Side-chain substitutions in a nanobody against a Streptomyces toxin

The target is a Streptomyces protein described as the cytotoxic translational repressor of a toxin-antitoxin stability system. The sequence used here may represent one domain of it.

Target sequence: MTYELIVPPSIQRQIAGFPVGDQAELIAFFDRLPDECEQITEPRGLEVPDSPVRMRIKGLSRLVVTVLLNDTTITVTVIEITEPHGD

The binder is a nanobody (VHH) of 120 residues, with three binding loops called CDR1, CDR2 and CDR3.

Starting sequence: EVQLVESGGGLVQPGGSLRLSCAASGFTFSDRAMHWVRQAPGKGLEWIGRISTRGTTTYAPSLKSLVTISRDNSKNTLYLQMNSLRAEDTATYYCVRGLLLRTGFLGAHWGQGTTVTVSS

Co-folded model of the target and the binder:
Amino acid sequence: MTYELIVPPSIQRQIAGFPVGDQAELIAFFDRLPDECEQITEPRGLEVPDSPVRMRIKGLSRLVVTVLLNDTTITVTVIEITEPHGD
Amino acid sequence: EVQLVESGGGLVQPGGSLRLSCAASGFTFSDRAMHWVRQAPGKGLEWIGRISTRGTTTYAPSLKSLVTISRDNSKNTLYLQMNSLRAEDTATYYCVRGLLLRTGFLGAHWGQGTTVTVSS
């Protein structure tokens, strides 16, 4: 199953503010999300049974990415990028 | 250094077929989705299709029956097979590594392109 990747404009703006190495790592990770989002992310907490909406996370070298899978629309949306030990 | 080098272009008759290649280097090819894009003389860029890391393909609706994208990860090579070529397929063809969003590519690297001319 192939999900449509959605990167909201606010997230795109945030990405542009990171160092080039972080940007490259994010883009490589996002490139895998459409086909591999379930394999490369982990549940963020307990997933509600039969809910079409699932929140997933992935830790990268410096950043943590939170995505929302919607199994009704077959979309994966990047909703948050955080620096867990910095700002 | 990321490098993408297209080859296989040339002169071909209408109705003919052609296979283009894109040799990739400077990154882990098997970890990246790849795209083909073309530009006809005097026209804008036209996205042709995408192939995922797992080989799943998506095509522009108008080209879906005419083209096939494939990849050989062991050779770091992306392919575009074109069939039933028409004069309107005359263009420069580019392979592209980048994230395609509704607003365009994010983080794109482009090859220099290979030119296909379809003429009697």
């Amino acid at each position: 199953m192939t999900y449509e990747l959605i990167v909201p404009p606010s997230i795109q703006r945030q990405i542009a503010g990171f160092p080039v190495g972080d940007q490259a790592e994010l883009i490589a990770f996002f490139d895998r999300l459409p086909d591999e989002c379930e394999q490369i992310t982990e549940p963020r907490g307990l997933e509600v049974p039969d809910s079409p909406v699932r929140m997933r996370i992935k830790g990268l070298s410096r950043l943590v990415v939170t995505v929302l899978l919607n199994d009704t629309t077959i979309t994966v949306t990047v909703i948050e990028i955080t620096e867990p030990h910095g700002d | 250094e990321v490098q993408l080098v297209e080859s296989g272009g040339g002169l071909v008759q209408p109705g003919g077929s052609l296979r283009l290649s894109c040799a990739a280097s400077g990154f882990t090819f098997s970890d990246r989705a790849m795209h083909w894009v073309r530009q006809a003389p005097g026209k804008g860029l036209e996205w042709i299709g995408r192939i995922s890391t797992r080989g799943t393909t998506t095509y522009a609706p108008s080209l879906k029956s005419l083209v096939t994208i494939s990849r050989d990860n062991s050779k770091n090579t992306l392919y575009l097979q074109m069939n039933s070529l028409r004069a309107e397929d005359t263009a420069t063809y580019y392979c592209v590594r980048g994230l395609l969003l509704r607003t365009g590519f994010l983080g794109a690297h482009w090859g220099q392109g290979t030119t296909v001319t379809v003429s009697s």

The site on the target includes the strand residues Glu4, Leu5 and Ile6, the loop residues Thr2 and Val7, and the helical residues Gln12, Ile27, Phe30, Asp31, Pro34, Asp35 and Glu36. Numbering runs sequentially along each chain and follows no antibody scheme.

All structures and binding outcomes here are computed, and none is measured. Each round makes substitutions in the best design so far, called the reference, and compares the variant with it.

1. Binder threonine 53, in CDR2, changes to serine. The threonine only grazes target Glu36. If this substitution is introduced, the predicted verdict for binding is a large improvement, and the variant becomes the reference. Ser53 also just grazes Glu36, while binder Arg32 and Leu99 gain packing against target Asp31. Dropping a methyl group may let the loops settle closer, though the contacts at position 53 do not explain the gain.

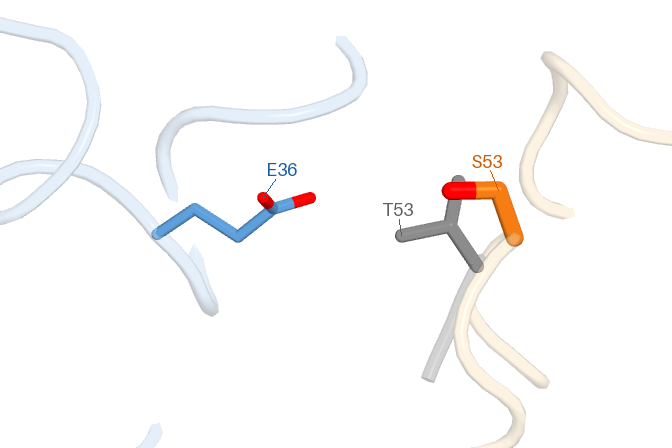
Threonine 53 to serine beside target Glu36, with the old side chain in gray, the new one in orange and target residues in blue. Here and below, any dashes link polar atoms that lie close in one sampled model; the text goes by what most predictions agree on, which may be fewer bonds.

2. The binder takes alanine 33 to lysine in CDR1 and leucine 100 to phenylalanine in CDR3. Ala33 makes a backbone hydrogen bond to target Asp31, and Leu100 brushes target Leu5. The pair yields a much looser predicted binder and is dropped. The variant has no reliable modelled placement on the target. Either larger side chain could crowd the interface, but their effects cannot be separated.

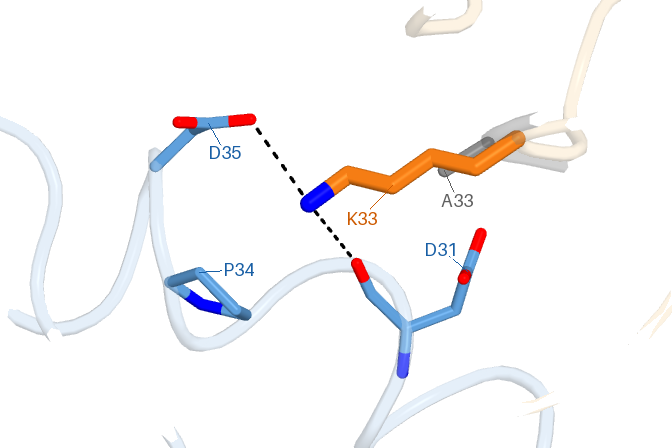
Alanine 33 to lysine, with target Asp31, Pro34 and Asp35.

3. Binder arginine 32, in CDR1, changes to tyrosine, and leucine 99, in CDR3, to tryptophan. Arg32 forms a salt bridge with target Asp31, while Leu99 lies against target Leu5, Ile27, Phe30 and Asp31. Bearing these substitutions, the binder is predicted to bind far less strongly, so the reference stands. No dependable complex emerges. Losing a charge pair and forcing a bulky ring into leucine's space are both plausible causes.

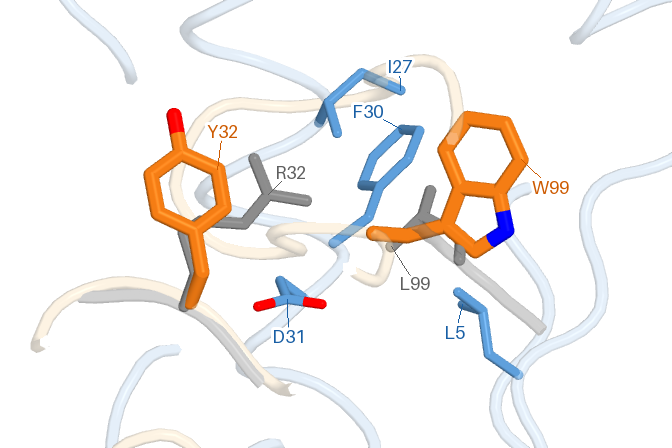
Leucine 99 to tryptophan and arginine 32 to tyrosine, overlaid on the reference pose, with target Leu5, Ile27, Phe30 and Asp31.

4. In the binder's CDR3, leucine 99 changes to lysine and leucine 101 to tryptophan. Leu99 covers the largely nonpolar patch around target Phe30, and Leu101 rests on target Leu5 and Val7. If both are introduced, the computed verdict is a large impairment, and neither is kept. The binding geometry is uncertain. Burying a lysine's charge is generally costly, and tryptophan may be too large for position 101.

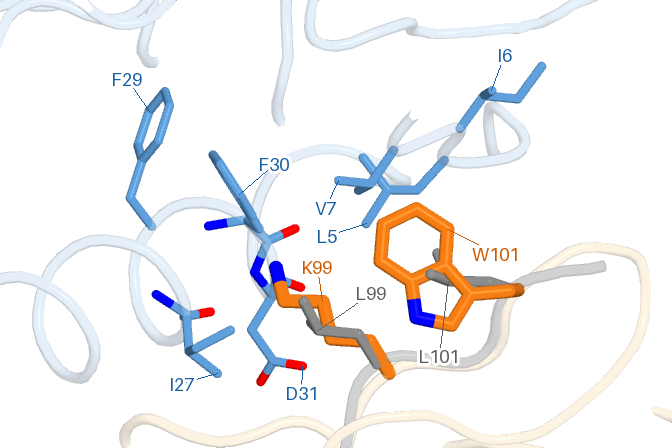
Leucine 101 to tryptophan and leucine 99 to lysine, overlaid on the reference pose, with target residues including Leu5, Val7, Ile27 and Phe30.

5. Binder arginine 54, in CDR2, changes to serine, and arginine 102, in CDR3, to tyrosine. They form salt bridges with target Glu36 and Glu4, respectively. Applied to the reference, the pair yields a far weaker modelled binder and is set aside. New contacts cannot be assigned with confidence. Both replacements are neutral, so the likely cost is lost attraction to one or both glutamates.

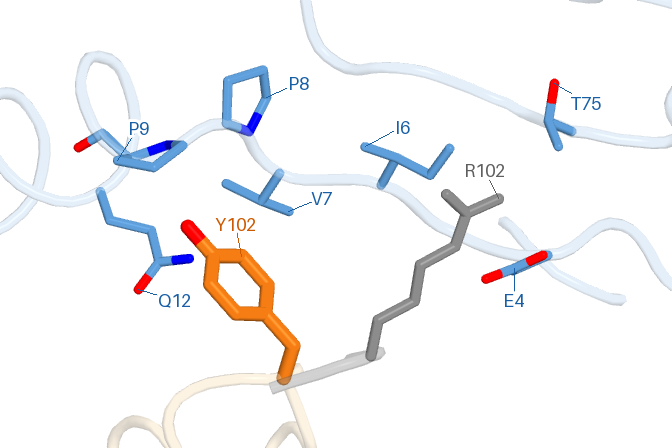
Arginine 102 to tyrosine, with target residues including Glu4, Ile6, Val7 and Gln12.

6. Binder arginine 32 changes to threonine, and leucine 106, in CDR3, to asparagine. Arg32 pairs with target Asp31, and Leu106 touches target Gln12 and Ile27. With these substitutions, the binder is expected to hold the target much less strongly, and the reference is unchanged. Its placement is unresolved. Threonine cannot form the salt bridge, and polar asparagine is probably a poor partner for Ile27.

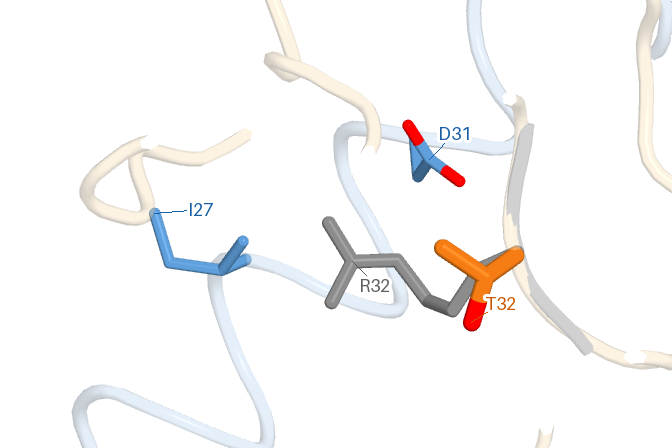
Arginine 32 to threonine, overlaid on the reference pose, with target Ile27 and Asp31.

7. Binder arginine 32 changes to lysine and arginine 54 to asparagine. Their salt-bridge partners are target Asp31 and Glu36. If the two are introduced, predicted binding is greatly impaired, and the variant is discarded. There is no trustworthy structure to inspect. Lysine keeps the charge but lacks arginine's flat guanidinium group and its spread of hydrogen-bond donors. That may matter, although losing the charge at position 54 could be enough.

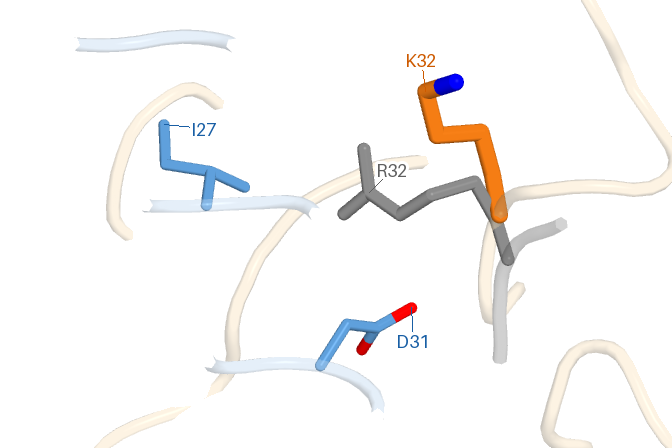
Arginine 32 to lysine, with target Ile27 and Asp31.

8. Binder serine 52, in CDR2, changes to glycine, and leucine 99 to valine. Ser52 skims target Asp35, while Leu99 contacts target Leu5, Ile27, Phe30 and Asp31. Together they yield a tighter predicted binder, which becomes the reference. Gly52 still skims Asp35, Val99 keeps only Phe30 and Asp31, and binder Leu106 now reaches Phe30. Smaller side chains may let neighbors fit better, but neither substitution can be credited alone.

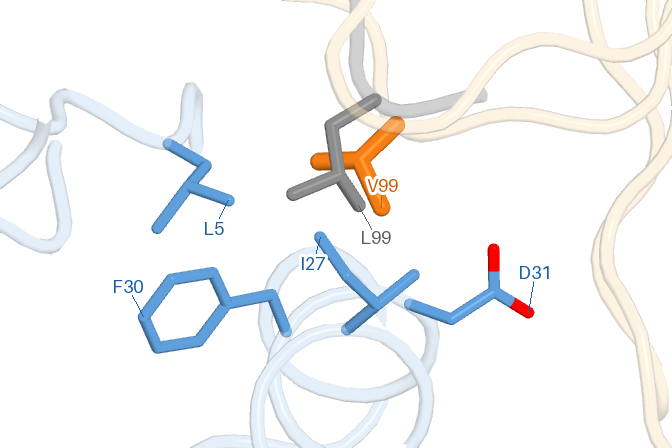
Leucine 99 to valine, with target Leu5, Ile27, Phe30 and Asp31.

9. Binder arginine 50, in CDR2, changes to aspartate. Arg50 forms a salt bridge with target Asp35, leans on target Pro34 and hydrogen-bonds to the backbone of target Asp31. Bearing this substitution, the binder binds far less strongly in the prediction, so Arg50 stays. No clear bound arrangement is found. Reversing the charge probably replaces attraction to Asp35 with repulsion.

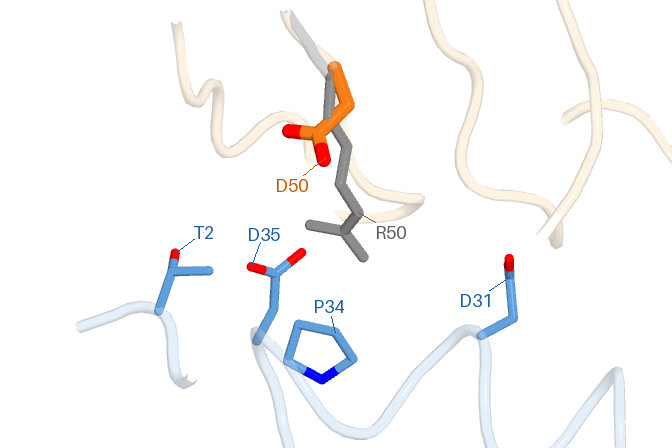
Arginine 50 to aspartate, overlaid on the reference pose, with target Thr2, Asp31, Pro34 and Asp35.

10. Binder arginine 50 changes to tryptophan and serine 53 back to threonine. Arg50 engages target Asp31, Pro34 and Asp35, and Ser53 lightly touches target Glu36. If both are introduced, the modelled verdict is a large impairment, and the reference holds. The variant cannot be positioned reliably. Tryptophan offers Asp35 no charge, and threonine undoes the favorable substitution of round 1, so both may contribute.

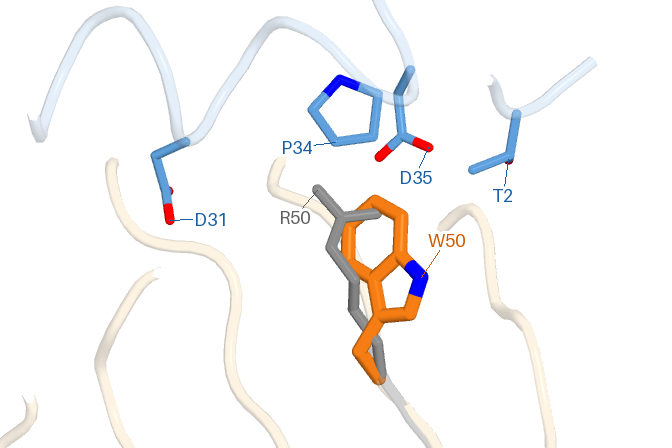
Arginine 50 to tryptophan, overlaid on the reference pose, with target Thr2, Asp31, Pro34 and Asp35.

11. Binder threonine 56, in CDR2, changes to tyrosine, and leucine 101 to isoleucine. Thr56 sits against target Asp35, and Leu101 against target Leu5 and Val7. The pair yields a tighter computed binder and is carried forward as the reference. Tyr56 stays on Asp35, and Ile101 keeps only Val7. Binder Arg102 gains target Ile6, and binder Leu106 gains target Val7 and Gln12. Binder Arg50 retains its salt bridge but loses its contacts with target Asp31 and Pro34. CDR3 may be better seated, though the share of each substitution is unknown.

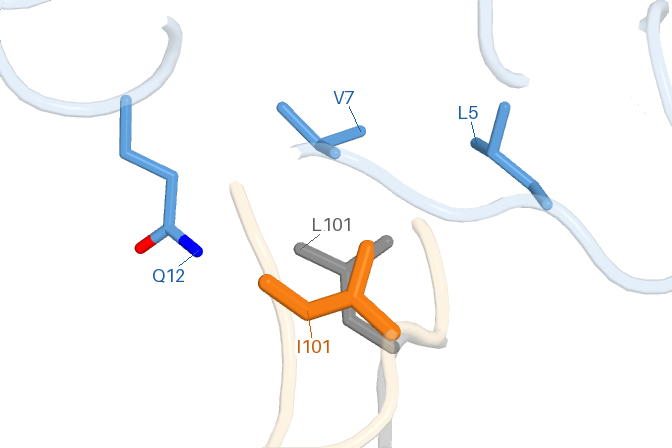
Leucine 101 to isoleucine, with target Leu5, Val7 and Gln12.

12. Binder alanine 33, whose backbone hydrogen-bonds to target Asp31, changes to valine. Carrying this substitution, the binder is predicted to bind much less strongly, and alanine is retained. Val33 keeps the hydrogen bond and adds packing against Asp31, while binder Val99 gains target Ile27. These added contacts do not explain the loss. Possibly a branched side chain crowds this position or shields the aspartate from water.

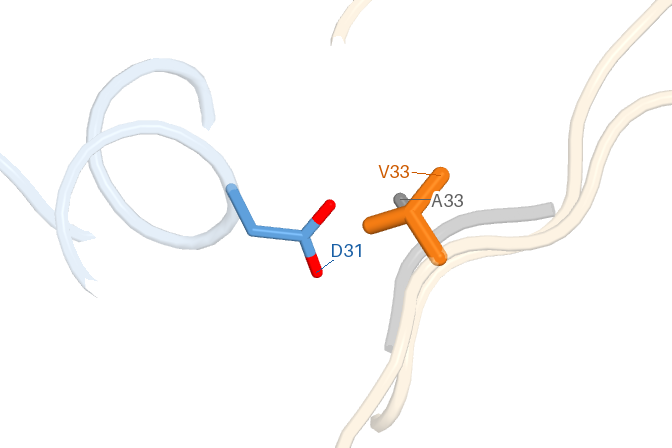
Alanine 33 to valine, with target Asp31.

13. Binder arginine 32 changes to lysine and arginine 102 to tryptophan. Arg32 pairs with target Asp31, while Arg102 pairs with target Glu4 and lies along Ile6. If these are introduced, the expected verdict is a large impairment, so both are rejected. Lys32 hardly reaches Asp31, and Trp102 makes no lasting target contact. Binder Leu106 loses target Gln12 and Ile27, although binder Arg50 regains target Pro34. The two missing salt bridges are the likely cost, and keeping a positive charge at position 32 does not preserve its bridge here.

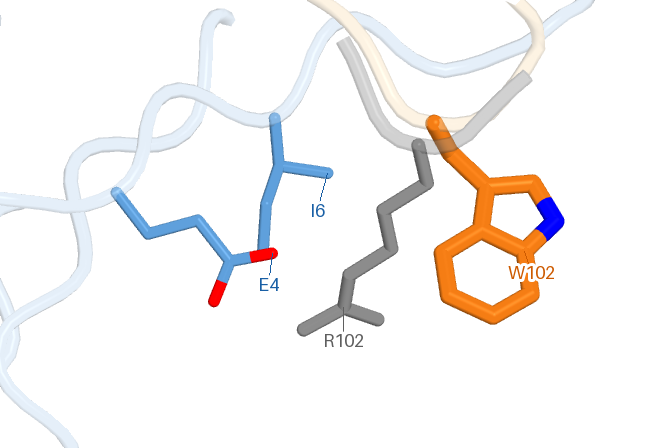
Arginine 102 to tryptophan, with target Glu4 and Ile6.

14. Binder arginine 32 and arginine 102, the partners of target Asp31 and Glu4, each change to tyrosine. Applied together, the substitutions yield a far looser predicted binder, leaving the reference in place. Tyr32 only brushes Asp31, and Tyr102 finds no stable partner. Target Gln12 gains contact with binder Ile101 and loses it with binder Leu106. Neutral rings apparently cannot replace the charge pairing at one or both positions.

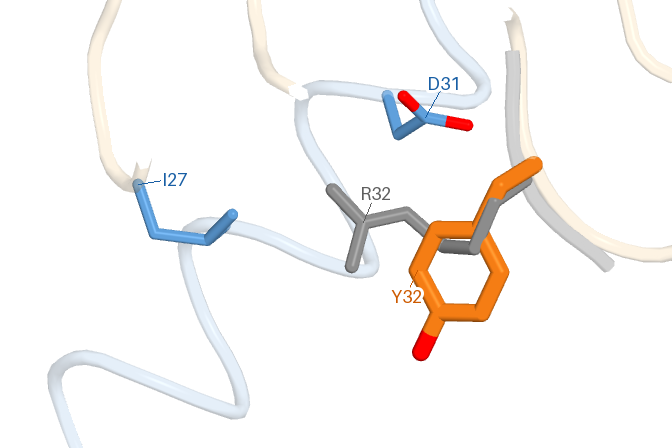
Arginine 32 to tyrosine, with target Ile27 and Asp31.

15. Binder alanine 33 changes to arginine and tyrosine 56 to phenylalanine. Ala33 hydrogen-bonds to target Asp31, and Tyr56 rests on target Asp35. Bearing both, the binder has much weaker modelled binding and is not kept. Arg33 preserves the backbone bond, presses on target Asp31 and Pro34, and forms a salt bridge with Asp35, while binder Arg50 loses its own. Phe56 merely grazes target Thr2, binder Arg54 loses packing against target Glu36, and binder Val99 gains target Ile27. The new arginine may displace Arg50, though the missing tyrosine hydroxyl could also matter.

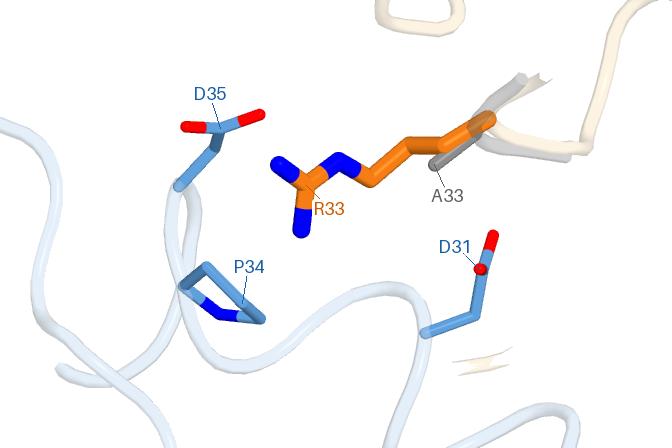
Alanine 33 to arginine, with target Asp31, Pro34 and Asp35.

16. Binder valine 99 changes to asparagine and isoleucine 101 to tyrosine. Val99 touches target Phe30 and Asp31, and Ile101 touches target Val7. If the pair is introduced, the predicted verdict is a severe impairment, and the reference remains. No well-defined complex results. A polar amide probably suits Phe30 poorly, and tyrosine, like tryptophan earlier, may be too bulky at position 101.

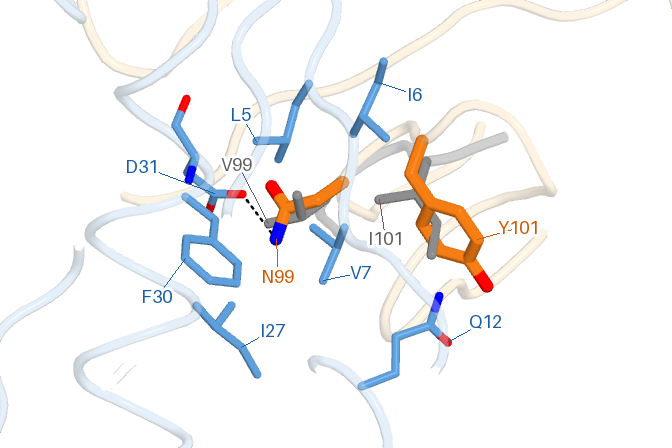
Valine 99 to asparagine and isoleucine 101 to tyrosine, with target residues including Val7, Phe30 and Asp31.

17. Binder leucine 106 changes to tyrosine. The leucine nestles among target Val7, Gln12, Ile27 and Phe30. This substitution yields a much looser computed binder and is dropped. Tyr106 keeps Gln12 and Ile27 and reaches target Ile15, but loses Val7 and Phe30. The longer, flatter side chain seems unable to fill the space as leucine does.

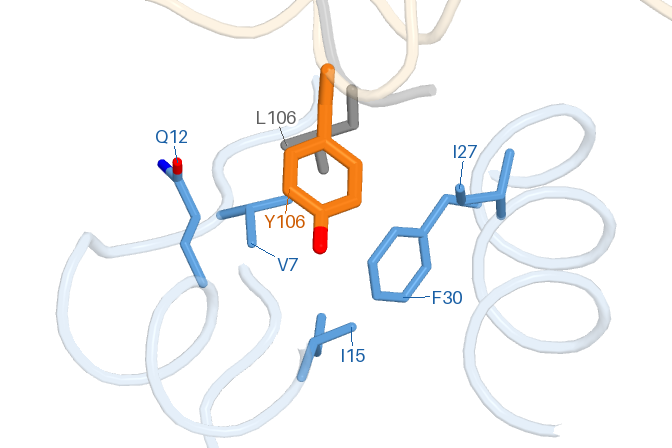
Leucine 106 to tyrosine, with target Val7, Gln12, Ile15, Ile27 and Phe30.

The best design overall is the reference from round 11. It carries serine 52 to glycine, threonine 53 to serine, threonine 56 to tyrosine, leucine 99 to valine and leucine 101 to isoleucine. It is predicted to bind far better than the starting design, and its interface is modelled with confidence.

Final sequence: EVQLVESGGGLVQPGGSLRLSCAASGFTFSDRAMHWVRQAPGKGLEWIGRIGSRGYTTYAPSLKSLVTISRDNSKNTLYLQMNSLRAEDTATYYCVRGVLIRTGFLGAHWGQGTTVTVSS

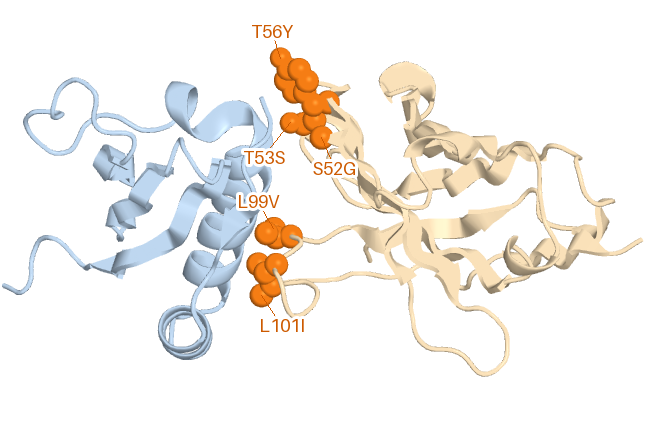
The whole final complex, with the target in pale blue, the binder in pale orange and side chains that differ from the start as orange spheres.

Against this target, the predictions favor arginines facing the acidic residues: binder Arg32 with target Asp31, Arg50 with Asp35, Arg54 with Glu36, and Arg102 with Glu4. Only Arg50 is replaced on its own, so support for the others comes from paired substitutions.

They also favor aliphatic side chains in CDR3, with binder Val99 on target Phe30, Ile101 on Val7, and Leu106 among Val7, Gln12, Ile27 and Phe30. Small residues are preferred at binder positions 33 (alanine) and 53 (serine). Binder Gly52 and Tyr56, both beside target Asp35, are each supported only as half of a pair.

The predictions disfavor removing or reversing those positive charges, enlarging binder position 33, and placing aromatic or polar side chains at binder positions 99, 101 and 106. They appear to reward compact side chains that fit together while leaving the salt bridges intact.